# An antibody Fv against ribosomal protein uL29

A lone tryptophan sits on a helix amid lysines and glutamates, marking the site that this antibody Fv addresses. The target is large ribosomal subunit protein uL29 from Oenococcus oeni. Every structure and binding effect described here is computed, and nothing is measured.

Target sequence: MKASEIKGLSRDDLLKREKDAKEELFNLRFQQAAGQLENTARLSTVKKDIARIKTELWAQEIAAEKAKA

Starting design: VH: QVQLVESGGGVVRPGRSLRLSCAASGFTFSIFDMNWVRQAPGKGLEWVAYINYDGDEKYYRDSVKGRFTISRDDSKNTLYLQMNSLRTEDTAVYYCARNNHILIADDEDYGFMAVWGLGTTVTVSS VL: DIVMTQSPLSLSVTPGEPASISCRSSQSLLYINGNNLLDWYLQKPGHSPQLLIYLASNRDSGVPDRFSGSGSGTEYTLKISRVEAEDVGVYYCMQNYQTPSTFGQGTKLEIK

Structure prediction before any mutation:
């Protein structure tokens, strides 16, 4: 997932994407522990996607705090 | 308008319990990690406990482990500290603090306590 | 636990003059990615603590540029280029390298 695809999404969209990515990460970690994970690069990609989504959520929240001040 | 307000402090005898609350307003509570930090009278700051925004990672200082439980209720925008088996050395002003976060690697963030509450006083005396 | 040792513990400064506060850790706070996982806080008299510096050298939003942080590994410094009356209070360094997070003892800054 590219950073440009995340930037400008609504807060609700970002929260939904984070939830979906965390569910995928949980499933991938479960598959890895069971020795069944076929696409190991996907684990790394999903972790990076979560970090990018969280970063945008935090950035939007801090910007909103400044606007209220 | 970002604000944290602690409550639930008081004077109790050793062995008793208290529950502290930290009411959050002016920000989206559910996306931030939270801390409790205390300060004994005339002393420095002491970190007590941490909870991540999902609520599935909790850490405590050793001296409170097993006696204190940190929790959060995102539907009420409230952080809690359940303090059981209180001791005189638990006497302090208790602050809640919100981490702000910055990405330091592709999949790691660093938290730092950027927003602090007003504090609530707990006195444990016989 | 990582022990954080501050010096001096008390500091009296004439307004307009510089101040320097040192913080030493019992082990390195330099993380594998090159960041030093140390923060600085100020507690003004009668107030809650407030963040000044994160990751050793980054000023928090709204912190005046007369405050600067530096250091790496086990030694860190907070500098105030020109002390003002509003800078009075107790300064704490804190490591967030490993649990439990630990603070220094504090440095009380007063105006002479």
């Amino acid at each position: 997932m590219k950073a440009s695809e995340i930037k400008g999404l609504s807060r609700d969209d970002l929260l939904k994407r984070e939830k979906d990515a965390k569910e995928e990460l949980f499933n991938l970690r479960f598959q890895q522990a069971a020795g069944q994970l076929e696409n190991t690069a996907r684990l790394s990609t999903v972790k990076k996607d979560i970090a990018r989504i969280k970063t945008e959520l935090w950035a939007q929240e801090i910007a909103a705090e400044k606007a209220k001040a | 308008q970002v604000q944290l307000v602690e409550s639930g402090g008081g004077v109790v005898r050793p062995g008793r319990s208290l529950r502290l609350s930290c009411a959050a307003s002016g920000f989206t509570f559910s996306i931030f990690d939270m801390n409790w930090v205390r300060q004994a009278p005339g002393k420095g700051l002491e970190w007590v406990a941490y909870i991540n925004y999902d609520g599935d990672e909790k850490y405590y200082r050793d001296s409170v482990k097993g006696r204190f439980t940190i929790s959060r209720d995102d539907s009420k925008n409230t952080l809690y500290l359940q303090m059981n088996s209180l001791r005189t050395e638990d006497t302090a002003v208790y602050y809640c603090a919100r981490n702000n976060h910055i990405l330091i690697a592709d999949d790691e963030d660093y938290g730092f306590m950027a927003v602090w509450g007003l504090g609530t006083t707990v006195t444990v005396s016989s | 636990d990582i022990v954080m040792t501050q010096s001096p513990l008390s500091l009296s400064v004439t307004p307009g003059e510089p101040a320097s506060i040192s913080c030493r850790s019992s082990q390195s706070l330099l993380y594998i990615n090159g960041n030093n996982l140390l923060d600085w806080y100020l507690q003004k008299p009668g107030h809650s603590p407030q963040l000044l510096i994160y990751l050793a050298s980054n000023r928090d939003s709204g912190v005046p540029d007369r405050f600067s942080g530096s250091g790496s590994g086990t030694e860190y410094t907070l500098k105030i280029s020109r002390v003002e009356a509003e800078d009075v209070g107790v300064y704490y360094c804190m490591q967030n390298y490993q649990t439990p997070s630990t603070f220094g003892q504090g440095t009380k800054l007063e105006i002479k």

Residues are numbered sequentially along each chain, without an antibody numbering scheme. In the starting design, heavy-chain I31, F32, H101 and D109 gather around target W58, with salt bridges and hydrogen bonds on either side. Each trial makes one mutation in the reference, meaning the best design so far, and is compared with it.

## CDR-H3 and CDR-H1 along the target helices

What does heavy-chain H101I do in CDR-H3?

Result: It is predicted to impair binding, so H101 stays. The histidine rests against target W58, whereas the isoleucine cannot be placed reliably. A flat ring may suit the tryptophan better than a branched side chain, but the uncertain placement leaves this tentative.

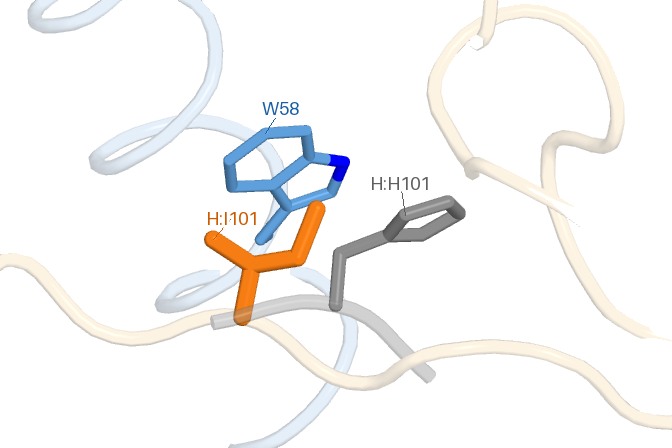
Heavy-chain H101I beside target W58, with the old side chain gray, the new one orange and the target residue blue. Throughout, dashed lines are the polar contacts of just the one model drawn; a bond that most other predictions lack is treated as absent in the text.

How does heavy-chain T28H fare in CDR-H1?

Result: It scores about level with the reference and is not kept. Histidine preserves the hydrogen bonding to target E61 and adds packing there, but it lies against target R11 without threonine's hydrogen bond. Heavy-chain Y53 also loses its hydrogen bond to target K22, so gains and losses may cancel.

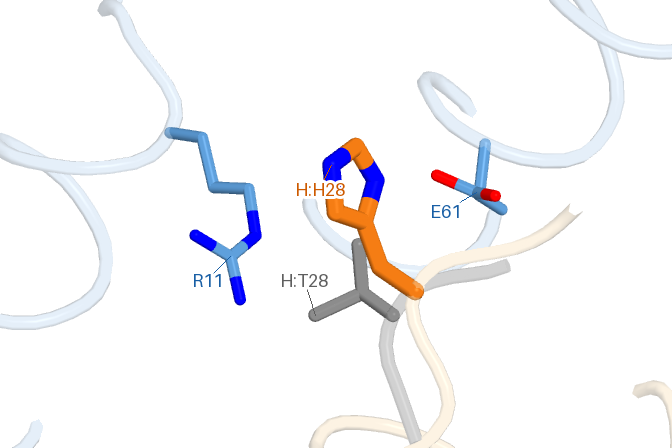
Heavy-chain T28H with target R11 and E61.

What follows from heavy-chain D109H in CDR-H3?

Result: The mutation is predicted to boost binding and enters the reference. Aspartate forms a salt bridge with target K54 and touches W58. Histidine gives up the bridge, keeps the W58 contact, packs against target A51 and hydrogen-bonds to T55. This broader fit along the helix seems to outweigh the lost charge pair.

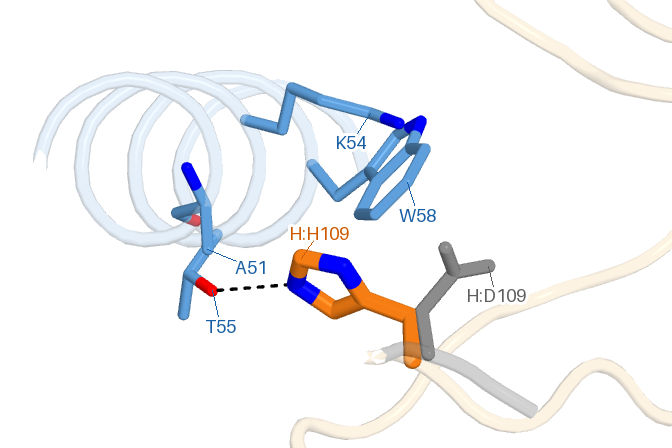
Heavy-chain D109H with target A51, K54, T55 and W58.

What happens when heavy-chain F27R puts a charge into CDR-H1?

Result: The variant scores below the reference, which keeps F27. Phenylalanine lies against target E65. Arginine instead packs and forms a salt bridge with target E61, while its backbone hydrogen-bonds to R11. Its positive charge is also close to that of R11, a plausible penalty. Elsewhere, heavy-chain N100 gains contact with target I62, and heavy-chain Y53 loses its hydrogen bond to target E18.

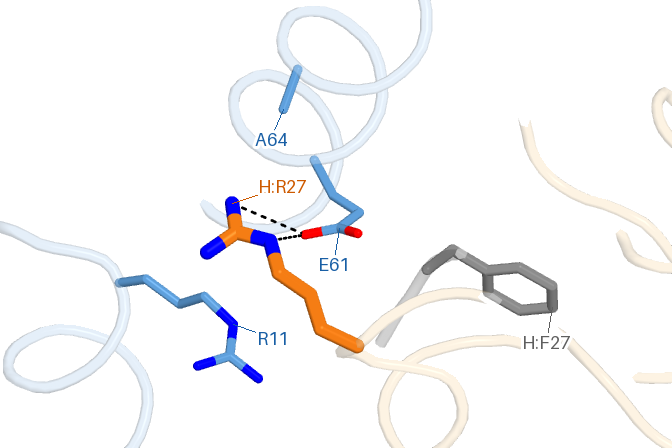
Heavy-chain F27R with target R11, E61 and A64, the old binder overlaid on the new pose.

How does CDR-H3 respond to heavy-chain A105P?

Result: Proline is predicted to diminish binding and is left out. Neither residue has a lasting contact with the target. However, heavy-chain D106 loses its packing and salt bridge with target K48, and heavy-chain D107 comes away from target K47. Proline restricts the backbone, so it probably bends the loop enough to displace these neighbours.

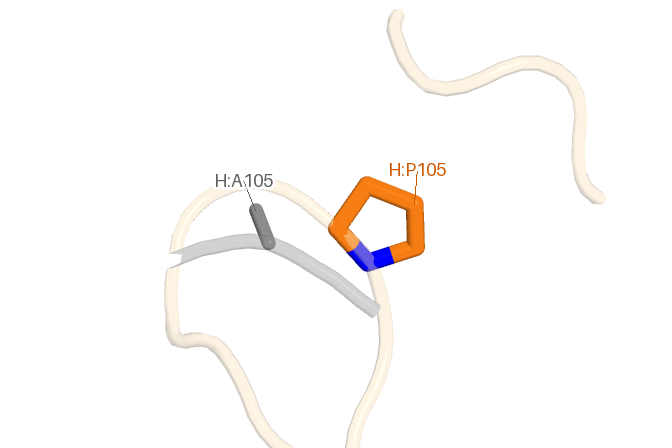
Heavy-chain A105P, with no target residue near enough to draw.

What is the effect of heavy-chain F27N in CDR-H1?

Result: It scores below the reference, and F27 again stays. Asparagine gives up the packing against target E65 and only grazes R11. Heavy-chain S30 gains a hydrogen bond to target R11, but heavy-chain T28 loses one to target E61. Together with the arginine trial, this suggests that the phenyl ring helps position the loop.

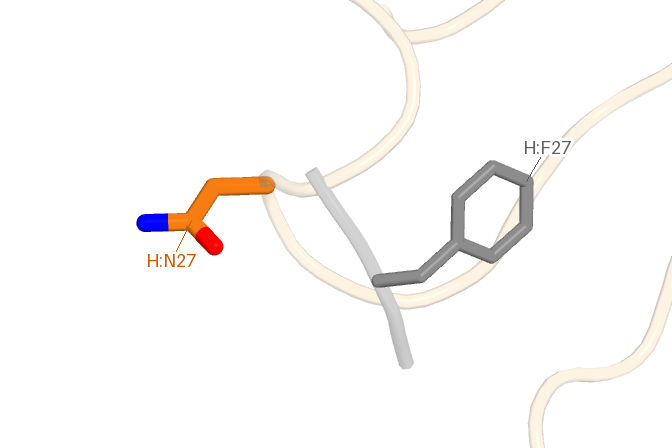
Heavy-chain F27N, the old binder overlaid on the new pose, with no target residue in range.

What does heavy-chain T28H do now that the reference carries H109?

Result: This time it scores above the reference and is carried forward. Here threonine offers only hydrogen bonds, to target R11 and E61. Histidine packs against both and keeps the bonding to E61, though not to R11. The added packing may explain the gain, and the two T28H trials show that a mutation's predicted value can depend on its background.

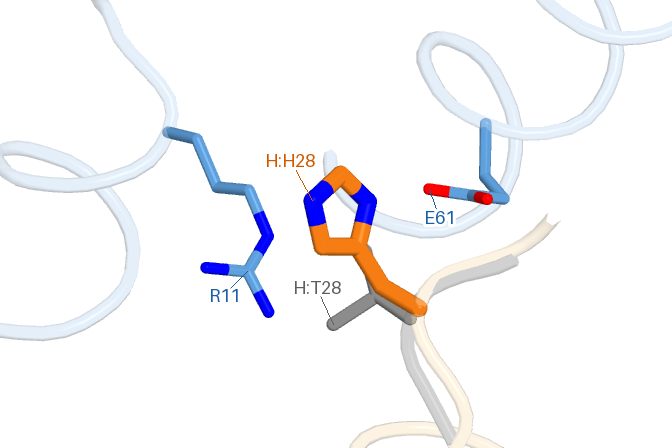
Heavy-chain T28H beside target R11 and E61.

## CDR-H2 and the charged patch

How does heavy-chain Y53D compare?

Result: Aspartate is predicted to improve binding and joins the reference. Tyrosine hydrogen-bonds to target E18 and K22 and leans on E18 and K54. Aspartate trades these contacts for a salt bridge with K54, the lysine that heavy-chain D109 pairs with in the starting design. That bridge apparently compensates for the nearby negative charge of target E18.

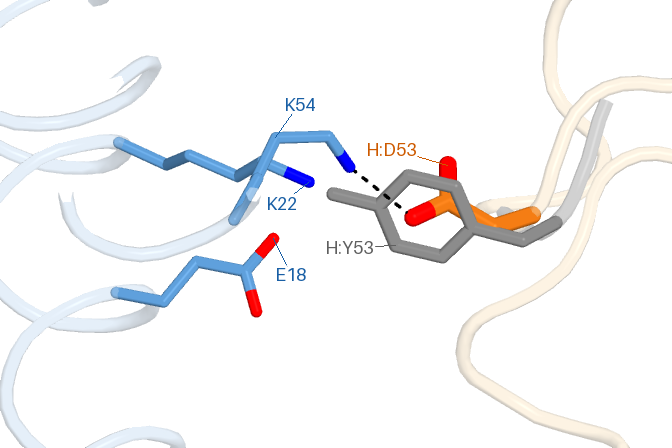
Heavy-chain Y53D with target E18, K22 and K54.

## The helix face and its edges

What comes of heavy-chain H109D, restoring the starting residue?

Result: The reversal is predicted to impair binding, so H109 remains. Aspartate still touches target W58 but loses the A51 packing and the T55 hydrogen bond. It also does not recover its salt bridge to target K54, perhaps because heavy-chain D53 now engages that lysine.

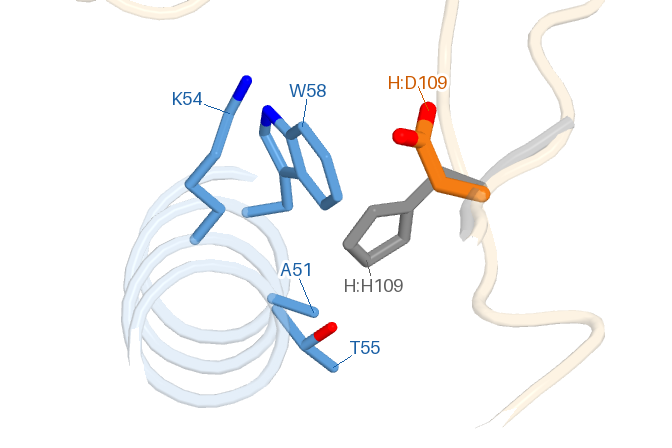
Heavy-chain H109D with target A51, K54, T55 and W58.

Where does heavy-chain G26K in CDR-H1 rank?

Result: Predicted binding is essentially unchanged, and the reference keeps glycine. Glycine only brushes target E61 and K68, and lysine only brushes K68. The position seems too peripheral for the added charge to matter.

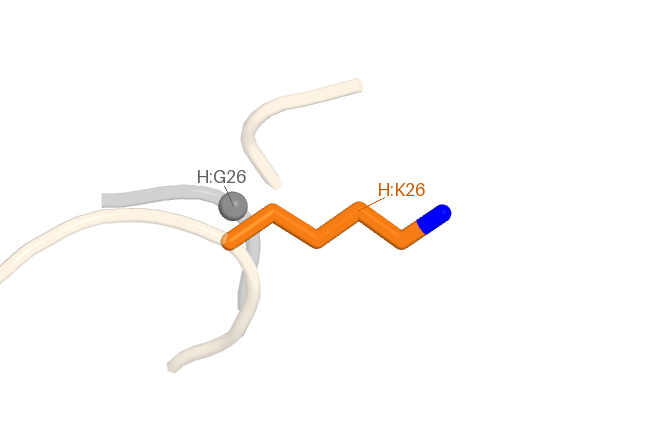
Heavy-chain G26K, with no target residue close enough to show.

What does heavy-chain H109M do in CDR-H3?

Result: Methionine scores below histidine and is not adopted. It lies against target A51, T55 and W58 but lacks the hydrogen bond to T55. A hydrogen bond from heavy-chain H28 to target R11, present in the current reference, also disappears. Neither methionine nor aspartate bonds to T55, which suggests that histidine's advantage is combining this bond with packing.

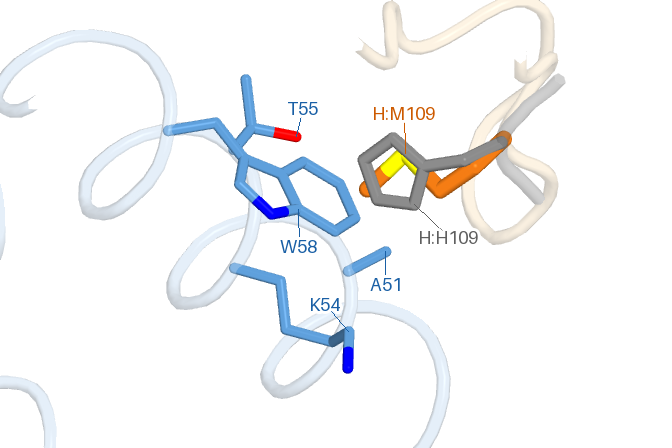
Heavy-chain H109M with target A51, K54, T55 and W58.

How does heavy-chain D106Y fare in the same loop?

Result: It is predicted to diminish binding, and D106 is retained. Aspartate packs against target K48 and forms a salt bridge with it, whereas tyrosine merely skims target A51. As with heavy-chain A105P, losing the K48 pairing is a likely cause.

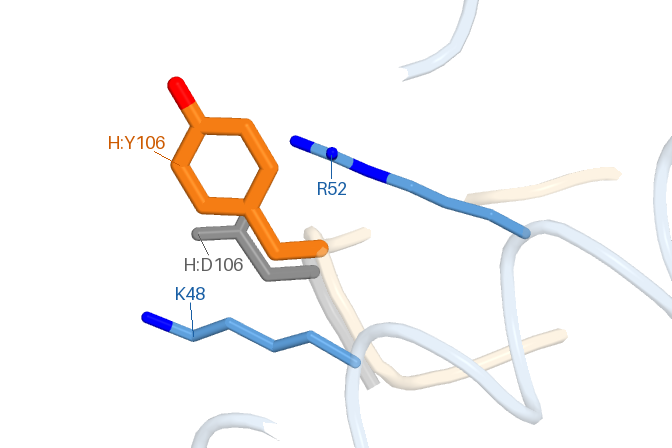
Heavy-chain D106Y with target K48 and R52.

What about heavy-chain N100V, near the base of CDR-H3?

Result: The variant scores below the reference, so N100 stays. Asparagine and valine each make only glancing contact with target I62, and the contacts do not explain the difference.

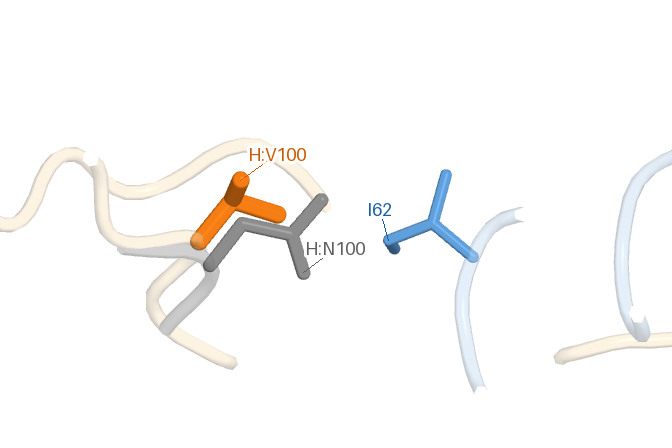
Heavy-chain N100V with target I62.

## CDR-H1 beside the tryptophan

What happens when heavy-chain F32H exchanges one ring for another?

Result: The exchange is predicted to impair binding and is not kept. Phenylalanine rests against target W58 and E61, while histidine hardly reaches either. Heavy-chain H28 also loses its hydrogen bond to target R11. The smaller, more polar ring probably fills this space less well.

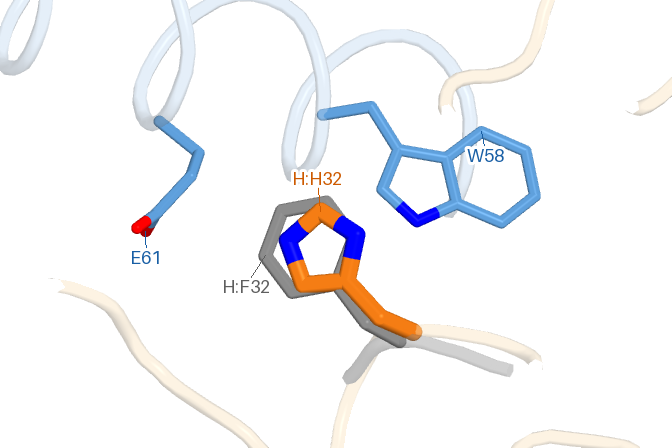
Heavy-chain F32H with target W58 and E61.

What does heavy-chain I31W do next door?

Result: It scores far below the reference, which keeps I31. Isoleucine packs against target L57 and W58, and its backbone hydrogen-bonds to W58. Tryptophan keeps that bond and the L57 contact and spreads onto target R11, L15 and E61, but no longer packs against W58. It may be too bulky for this spot, with the new contacts a poor substitute for a close fit.

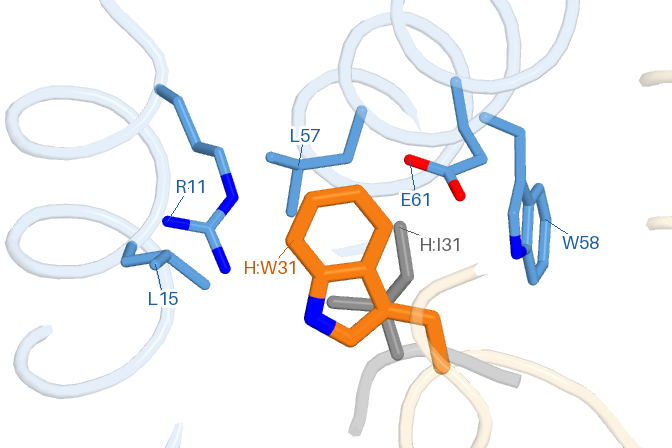
Heavy-chain I31W with target R11, L15, L57, W58 and E61.

## The whole interface

The best design of the series carries heavy-chain T28H, Y53D and D109H, with the light-chain sequence unchanged. It scores far above the starting design, and its interface is predicted with moderate confidence.

Final design: VH: QVQLVESGGGVVRPGRSLRLSCAASGFHFSIFDMNWVRQAPGKGLEWVAYINDDGDEKYYRDSVKGRFTISRDDSKNTLYLQMNSLRTEDTAVYYCARNNHILIADDEHYGFMAVWGLGTTVTVSS VL: DIVMTQSPLSLSVTPGEPASISCRSSQSLLYINGNNLLDWYLQKPGHSPQLLIYLASNRDSGVPDRFSGSGSGTEYTLKISRVEAEDVGVYYCMQNYQTPSTFGQGTKLEIK

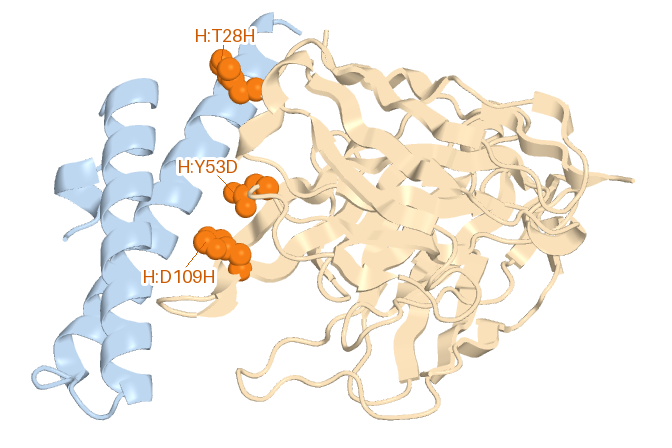
The final complex, with the target pale blue, the binder pale orange and the side chains that differ from the start as orange spheres.

The predictions favor a binder that closely surrounds target W58. That means a compact hydrophobic residue at heavy-chain 31, a phenyl ring at 32, and histidines at 101 and 109, the latter also hydrogen-bonding to target T55. Beside this core, heavy-chain H28 combines packing and hydrogen bonding at target R11 and E61, and heavy-chain F27 is preferred to either polar replacement tried.

Around the edge, they favor complementary charges: heavy-chain D53, D54 and D106 pair with target K54, K22 and K48 respectively, and heavy-chain R98 with target E65, although no trial tests D54 or R98.

The models argue most strongly against tryptophan's bulk at heavy-chain 31. They also disfavor proline at heavy-chain 105, valine at 100, and mutations that give up packing on target W58, the hydrogen bond to T55 or the salt bridge to K48.